Editing a nanobody against a cupin domain-containing protein

Target, a cupin domain-containing protein: MTMKPTIIRSTKATESFIKDKKVRDILKTKDWPFGLALVKKTTNDIRAGYDKESDVVYYVLKGKSTCTLNGKKYKVKQGDFIVSPKGTVYKNLKGTTLLAISYPVYDREKRVYVE

Starting nanobody, numbered sequentially along its chain: QVQLVESGGGLVQPGGSLRLSCAASGSDFSKKAMGWYRQAPGKQRELVAHILSNGIALYADSVKGRFTISRDNAKNTVYLQMNSLKPEDTAVYYCNEPRTYRDSDGDPVLRAGDSWGQGTQVTVSS

Folding the sequences together gives this model.
């Protein structure tokens, strides 16, 4: 089924709480090839994890933080893009609001956390 | 059930190097994550390093930059190259095949599996 032309108002999106973040799913549908979400990182009490199937890019809409990609630390700030292909072990500390773009659409069951 | 045999431990001076090996059998090794753990006397067993099936390696902060985990899928073997050894690295070292469990939120989590070998002793002493 093909998605019809529309405007999605992010302030109307349902906000959910997943571990270390608040998430608003903007596009999460089988009718569209990729996913979009707004993500606010709310705590540093986090685990790294990897996505088995989705490539994910995060755009830093505001704020700054430290993230890790495959164990290597990076400082990120507003305007930066975090590129996390499937299989990348990713962690991002508190301090950012991100636009997450996933292809295919992010599936929570396919993210494996590493302790 | 996986069977794990560690080797390569020994006595070494501070600043020295050792290479540990772990032979794994009874599993589909190339599709599995592997890990090294260690247990010092009087302490809990702790994660040292993971290597995922795609070759991505992760390290505890205390060993990052000094230790290298690697795997040889043809030999069903995982290695731990330990350089710049310190007295604090003294422990019995175990390899493990992590498993996927579900946490309290229902999310998949990679954690140590239930099967452990005998371990190999590493002693760093002047």
């Amino acid at each position: 089924m093909t998605m019809k032309p529309t405007i999605i108002r992010s302030t109307k999106a349902t906000e959910s709480f997943i571990k270390d973040k608040k998430v608003r799913d903007i596009l999460k549908t089988k009718d569209w090839p990729f996913g979009l979400a707004l993500v606010k990182k709310t705590t540093n009490d986090i685990r790294a994890g990897y996505d088995k199937e989705s490539d994910v890019v995060y755009y830093v809409l505001k704020g700054k933080s430290t993230c890790t990609l495959n164990g290597k630390k990076y400082k990120v700030k507003q305007g930066d893009f975090i590129v996390s292909p499937k299989g990348t072990v990713y962690k991002n500390l508190k301090g950012t609001t991100l636009l997450a773009i996933s292809y295919p659409v992010y599936d929570r069951e396919k993210r494996v956390y590493v302790e | 059930q996986v069977q794990l045999v560690e080797s390569g431990g020994g006595l070494v001076q501070p600043g020295g190097s050792l290479r540990l090996s772990c032979a794994a059998s009874g599993s589909d090794f190339s599709k599995k994550a592997m890990g090294w753990y260690r247990q010092a006397p009087g302490k809990q067993r702790e994660l040292v390093a993971h290597i995922l099936s795609n070759g991505i390696a992760l390290y505890a902060d205390s060993v990052k930059g000094r230790f290298t985990i690697s795997r040889d899928n043809a030999k069903n073997t995982v290695y731990l190259q330990m350089n710049s050894l310190k007295p604090e690295d003294t422990a019995v070292y175990y390899c493990n095949e992590p498993r996927t469990y579900r946490d309290s939120d229902g999310d998949p989590v990679l954690r140590a599996g239930d099967s452990w070998g005998q371990g190999t002793q590493v002693t760093v002493s002047s």

All structures and binding effects described here are computed predictions, and none has been measured.

1. What follows from D to K at position 107, in the binder's CDR3? Result: Predicted binding is weaker. D107 forms salt bridges with target K19 and R108. Lysine still rests against target Y113, but gives up those bridges and brings a positive charge near target R47. Binder D103 also loses its bridge to K19. This basic patch appears to favor an acidic partner, and the starting design remains the running best.

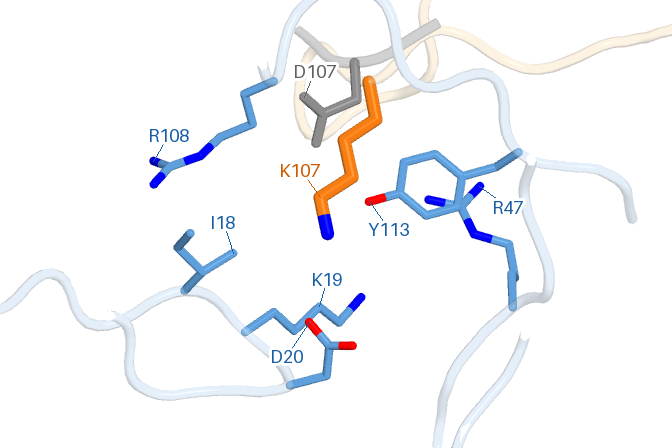
D to K at position 107 near target K19, R47, R108 and Y113, with the old side chain gray, the new one orange and target residues blue. These views use one predicted model apiece and draw its polar contacts as dashes; the text follows the consensus of the predictions, so the two can differ.

2. How does a candidate fare with L to Q at position 52 in CDR2, plus D to E at position 103 and D to S at position 105 in CDR3? Result: It ranks far worse, with no reliable binding pose. In the running best, L52 lies against target Y50, D103 pairs with target K19 and R47, and D105 with K19. Losing a hydrophobic side chain and disturbing the charge pairs could each contribute.

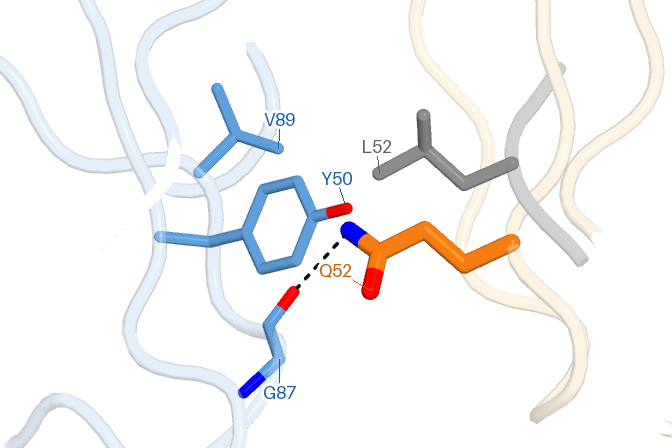
L to Q at position 52, with target Y50, G87 and V89.

3. What does G to H at position 106, in CDR3, do? Result: The edit is expected to hurt. Either residue only grazes target E109, and binder P108 gains contact with E109, so the contacts do not explain the outcome. Glycine may permit a loop shape that histidine disfavors.

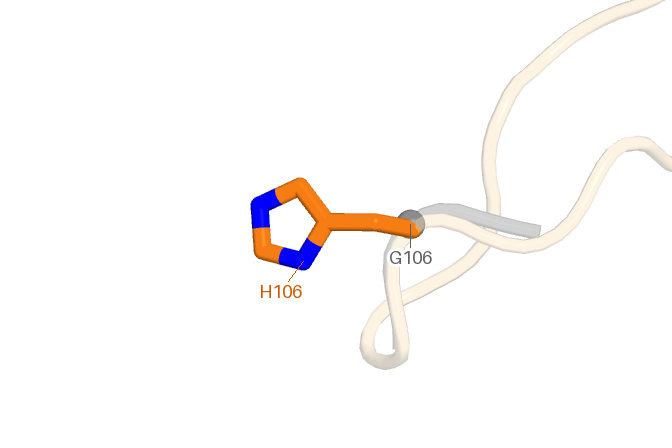
G to H at position 106, with no target residue near enough to draw.

4. What comes of R to G at position 102, L to A at position 110 and R to Q at position 111, all in CDR3? Result: Predicted affinity decreases sharply, and the pose becomes uncertain. In the running best, R102 pairs with target E109, L110 hydrogen-bonds backbone to backbone with target Y113, and binder R111 leans on target E115. Removing positive charges beside these glutamates is a plausible cause, though no edit is tested alone.

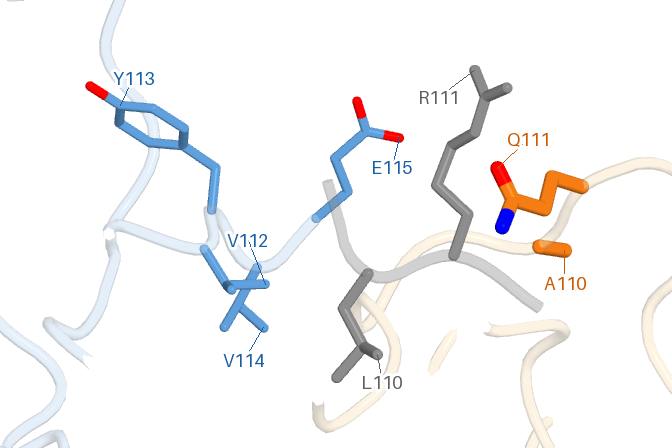
L to A at position 110 and R to Q at position 111, laid onto the earlier design's pose beside target V112 through E115.

5. What happens with I to N at position 56 and L to R at position 58 in CDR2, plus D to W at position 105 in CDR3? Result: The candidate is predicted to bind much worse. N56 hydrogen-bonds to target N70 and the G87 backbone, but R58 keeps only target V114, dropping leucine's contacts with N70 and V89. W105 lies against target K19 and hydrogen-bonds through its backbone to target R108, while neither it nor D107 forms a salt bridge with K19. The new hydrogen bonds apparently cannot repay the lost packing and charge pairing.

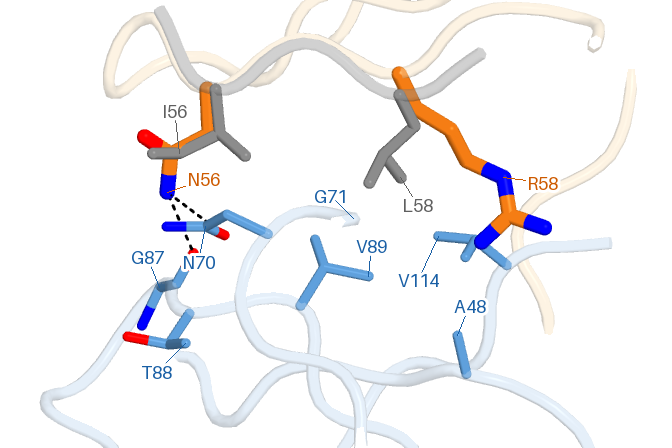
I to N at position 56 and L to R at position 58, with target N70, G87, V89 and V114.

6. How about I to F at position 56 in CDR2, with P to R at position 108 and L to F at position 110 in CDR3? Result: Predicted binding is much weaker, and no dependable pose emerges. In the running best, I56 touches target N70, P108 sits against target V112, and both P108 and L110 make backbone hydrogen bonds with target Y113. Bulkier residues and the loss of proline's rigidity may disturb this fit.

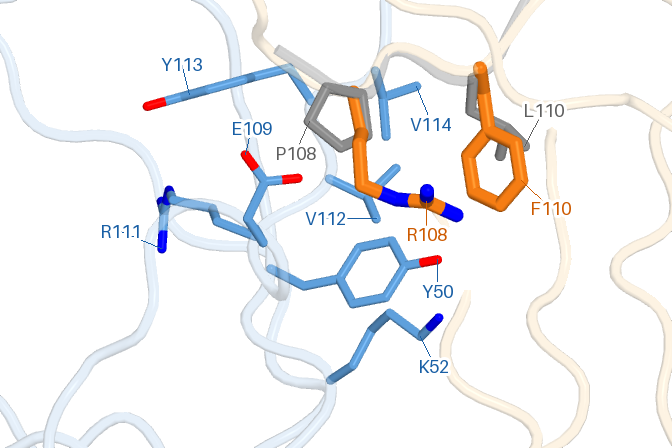
P to R at position 108 and L to F at position 110, with target Y50, E109, V112 and Y113.

7. What is the effect of K to H at position 32, in CDR1? Result: The ranking is essentially unchanged. Neither residue makes lasting contact with the target. Binder V109 and R111 lose touch with target E115, at no evident cost. The starting design is still the running best.

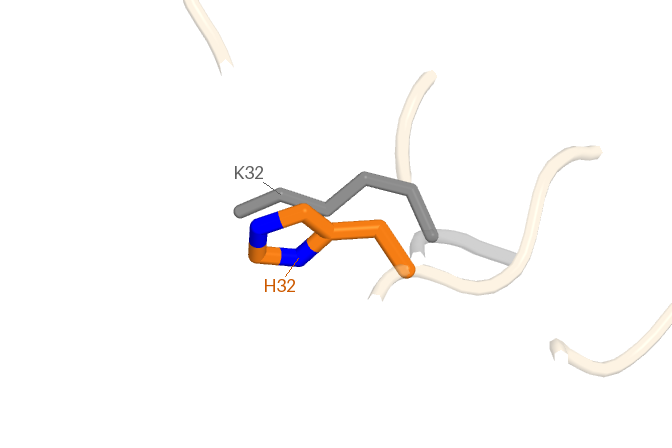
K to H at position 32, with no target residue within drawing range.

8. What if K to H at position 32 comes with T to I at position 100 and R to K at position 102, both in CDR3? Result: Predicted affinity increases. Threonine has no steady contact, whereas I100 meets target V112, a good hydrophobic match. K102 preserves the salt bridge with target E109, and H32 stays off the target. Binder P108 gains contact with target R111, while binder V109 leaves Y113 and binder R111 leaves E115. The new packing at position 100 is a likely contributor, but it is not isolated. All three edits carry forward into the new running best.

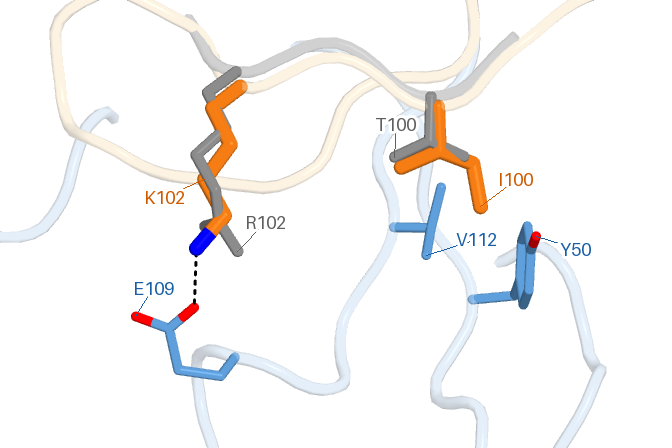
T to I at position 100 and R to K at position 102, with target Y50, E109 and V112.

9. What does P to K at position 98, early in CDR3, bring? Result: The candidate is predicted to bind better. Proline has no stable contact, but lysine hydrogen-bonds to the backbone of target E115. Binder L110 adds a backbone hydrogen bond with E115, and binder R111 settles against it again. The edit seems to secure the end of the target's strand, and it joins the running best.

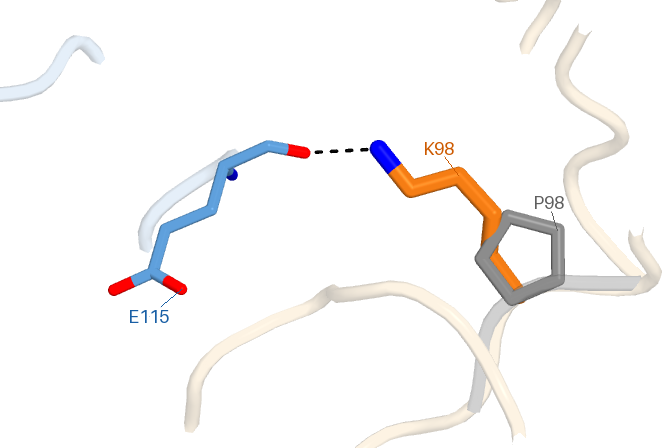
P to K at position 98, with target E115.

10. How does I to F at position 56, in CDR2, fare alone? Result: It is expected to hurt considerably. Phenylalanine keeps the contact with target N70 and reaches target G87 and T88. Elsewhere, binder H50 meets target V114 and D107 pairs with target R47, but K98 and L110 lose their hydrogen bonds to target E115. The ring may shift the binder enough to loosen CDR3, so a broader contact need not mean a better fit.

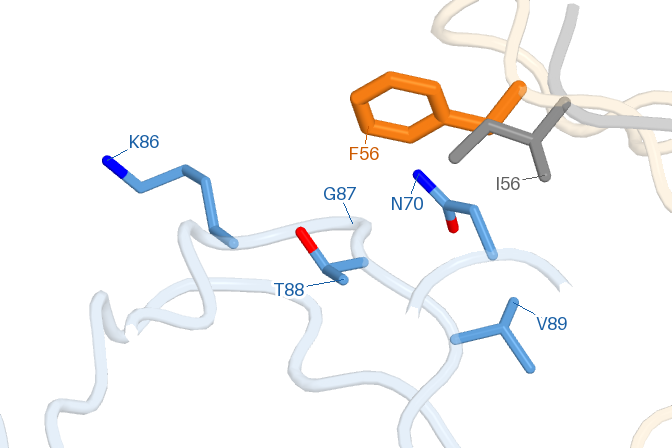
I to F at position 56, with target N70, G87 and T88.

11. What follows from N to D at position 54, A to R at position 57 and L to I at position 58, all in CDR2? Result: This candidate ranks worse. N54 hydrogen-bonds to the backbone of target G87, while D54 holds no steady contact. Position 57 still just brushes target N70, and I58 retains leucine's contacts with target N70 and V89. Aspartate lacks asparagine's side-chain hydrogen bond donor, which could explain the decline, though the other edits may contribute.

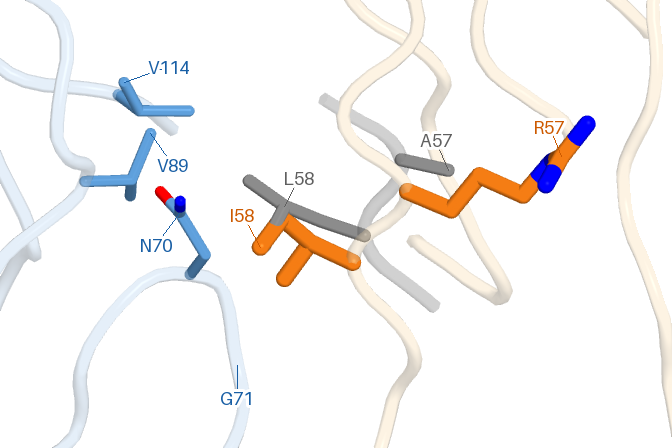
A to R at position 57 and L to I at position 58, with target N70, G71, V89 and V114.

12. What comes of L to T at position 58 in CDR2, with D to Y at position 107 and P to Y at position 108 in CDR3? Result: Predicted affinity decreases greatly. T58 hardly reaches target N70 and V89. Y107 lies against target I18, K19 and Y113 but cannot form aspartate's salt bridges. Y108 keeps the backbone bond to Y113 and adds a hydrogen bond to target E109. Binder N54 and K98 lose their hydrogen bonds. Added aromatic contact appears a poor trade for these losses.

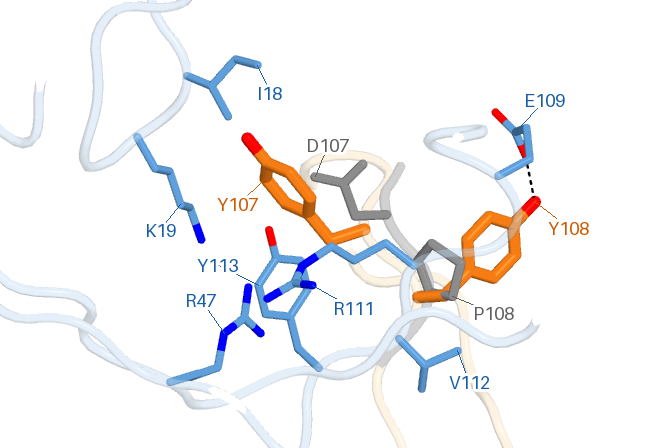
D to Y at position 107 and P to Y at position 108, with target I18, K19, E109, V112 and Y113.

13. What happens with I to V at position 56 in CDR2, plus D to L at position 105 and D to I at position 107 in CDR3? Result: Predicted binding is weaker. V56 still touches target N70, but L105 has no lasting contact and I107 keeps only target Y113. Their salt bridges to the target's K19 and R108 are gone, probably the main cost.

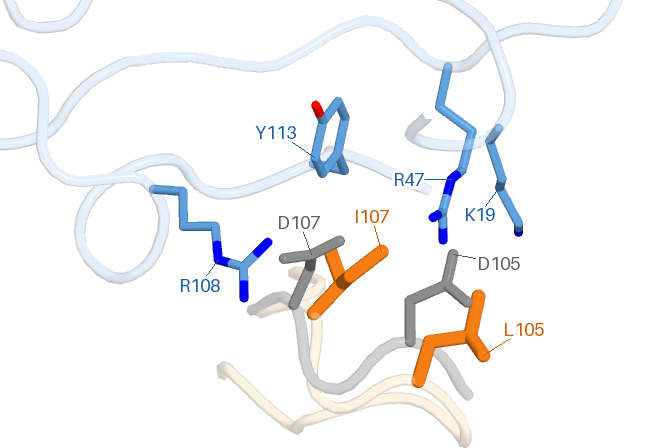
D to L at position 105 and D to I at position 107, with target K19, R47, R108 and Y113.

14. How does L to T at position 58 in CDR2 fare with D to T at position 105 and D to Q at position 107 in CDR3? Result: The candidate ranks much worse. T58 holds on to target N70 and V89, though binder N54 loses its bond to target G87. T105 and Q107 hydrogen-bond to target R108, and Q107 also to the backbone of target R111. Neutral polar groups seem unable to replace the aspartates' salt bridges, although T58 may share the blame.

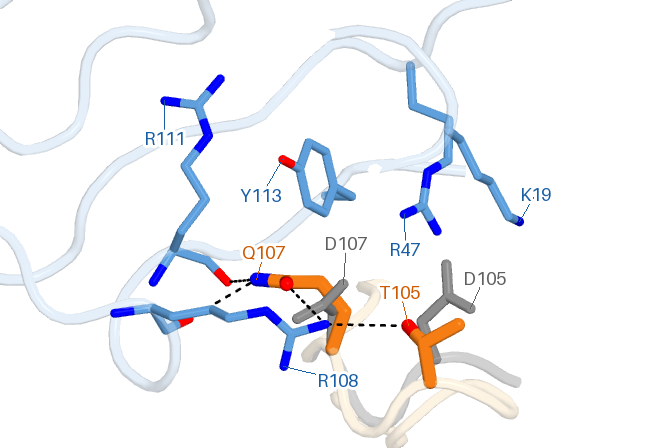
D to T at position 105 and D to Q at position 107, with target K19, R108, R111 and Y113.

15. What about L to A at position 52 and I to D at position 56 in CDR2, with I to A at position 100 in CDR3? Result: The candidate is predicted to bind far worse and has no trustworthy pose. The original residues rest on target Y50, N70 and V112, respectively. Shrinking or charging them together probably removes too much hydrophobic contact.

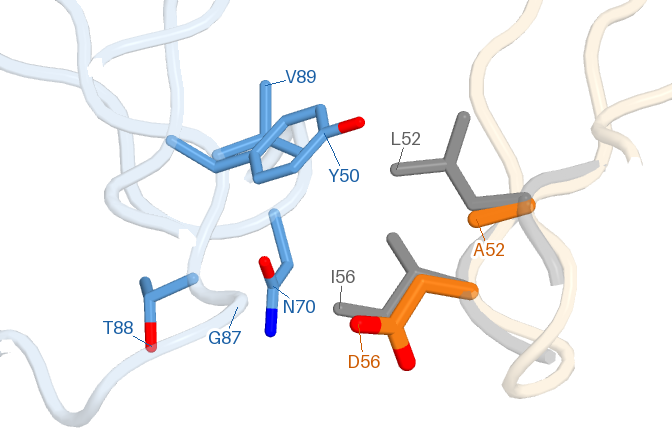
L to A at position 52 and I to D at position 56, laid onto the earlier design's pose near target Y50, N70 and V89.

The overall best is candidate 9, which carries H32, K98, I100 and K102. It ranks far better than the start, and its interface is predicted with confidence.

Final sequence: QVQLVESGGGLVQPGGSLRLSCAASGSDFSKHAMGWYRQAPGKQRELVAHILSNGIALYADSVKGRFTISRDNAKNTVYLQMNSLKPEDTAVYYCNEKRIYKDSDGDPVLRAGDSWGQGTQVTVSS

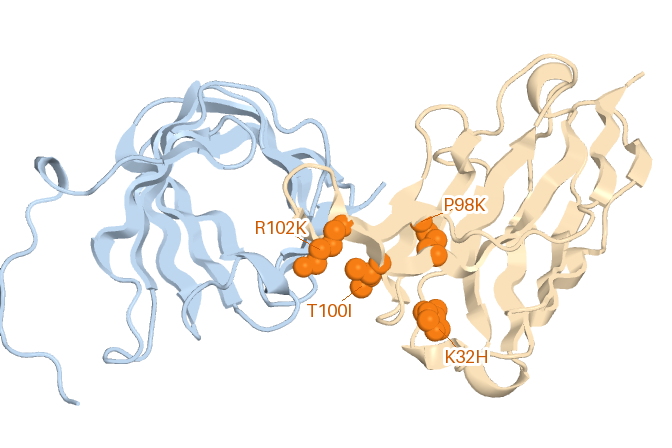
The whole final complex, with the target pale blue, the binder pale orange and side chains that differ from the start as orange spheres.

For this target, the predictions favor a CDR3 that matches charges and follows the strand from target R111 to V114. Binder D103, D105 and D107 supply acids for target K19, R47 and R108, while a basic residue at position 102 pairs with target E109. Binder P108 and L110 hydrogen-bond to the target backbone at Y113, with L110 and K98 also holding E115. Hydrophobic I100 covers target V112. In CDR2, the predictions favor aliphatic side chains at positions 52, 56 and 58 against target Y50, N70 and V89, with N54 bonding to the G87 backbone.

They disfavor lysine at position 107, phenylalanine at position 56 and histidine at position 106, each tested alone. On the less direct evidence of combined edits, also avoid neutralizing the CDR3 aspartates or making the aliphatic contact residues small or polar.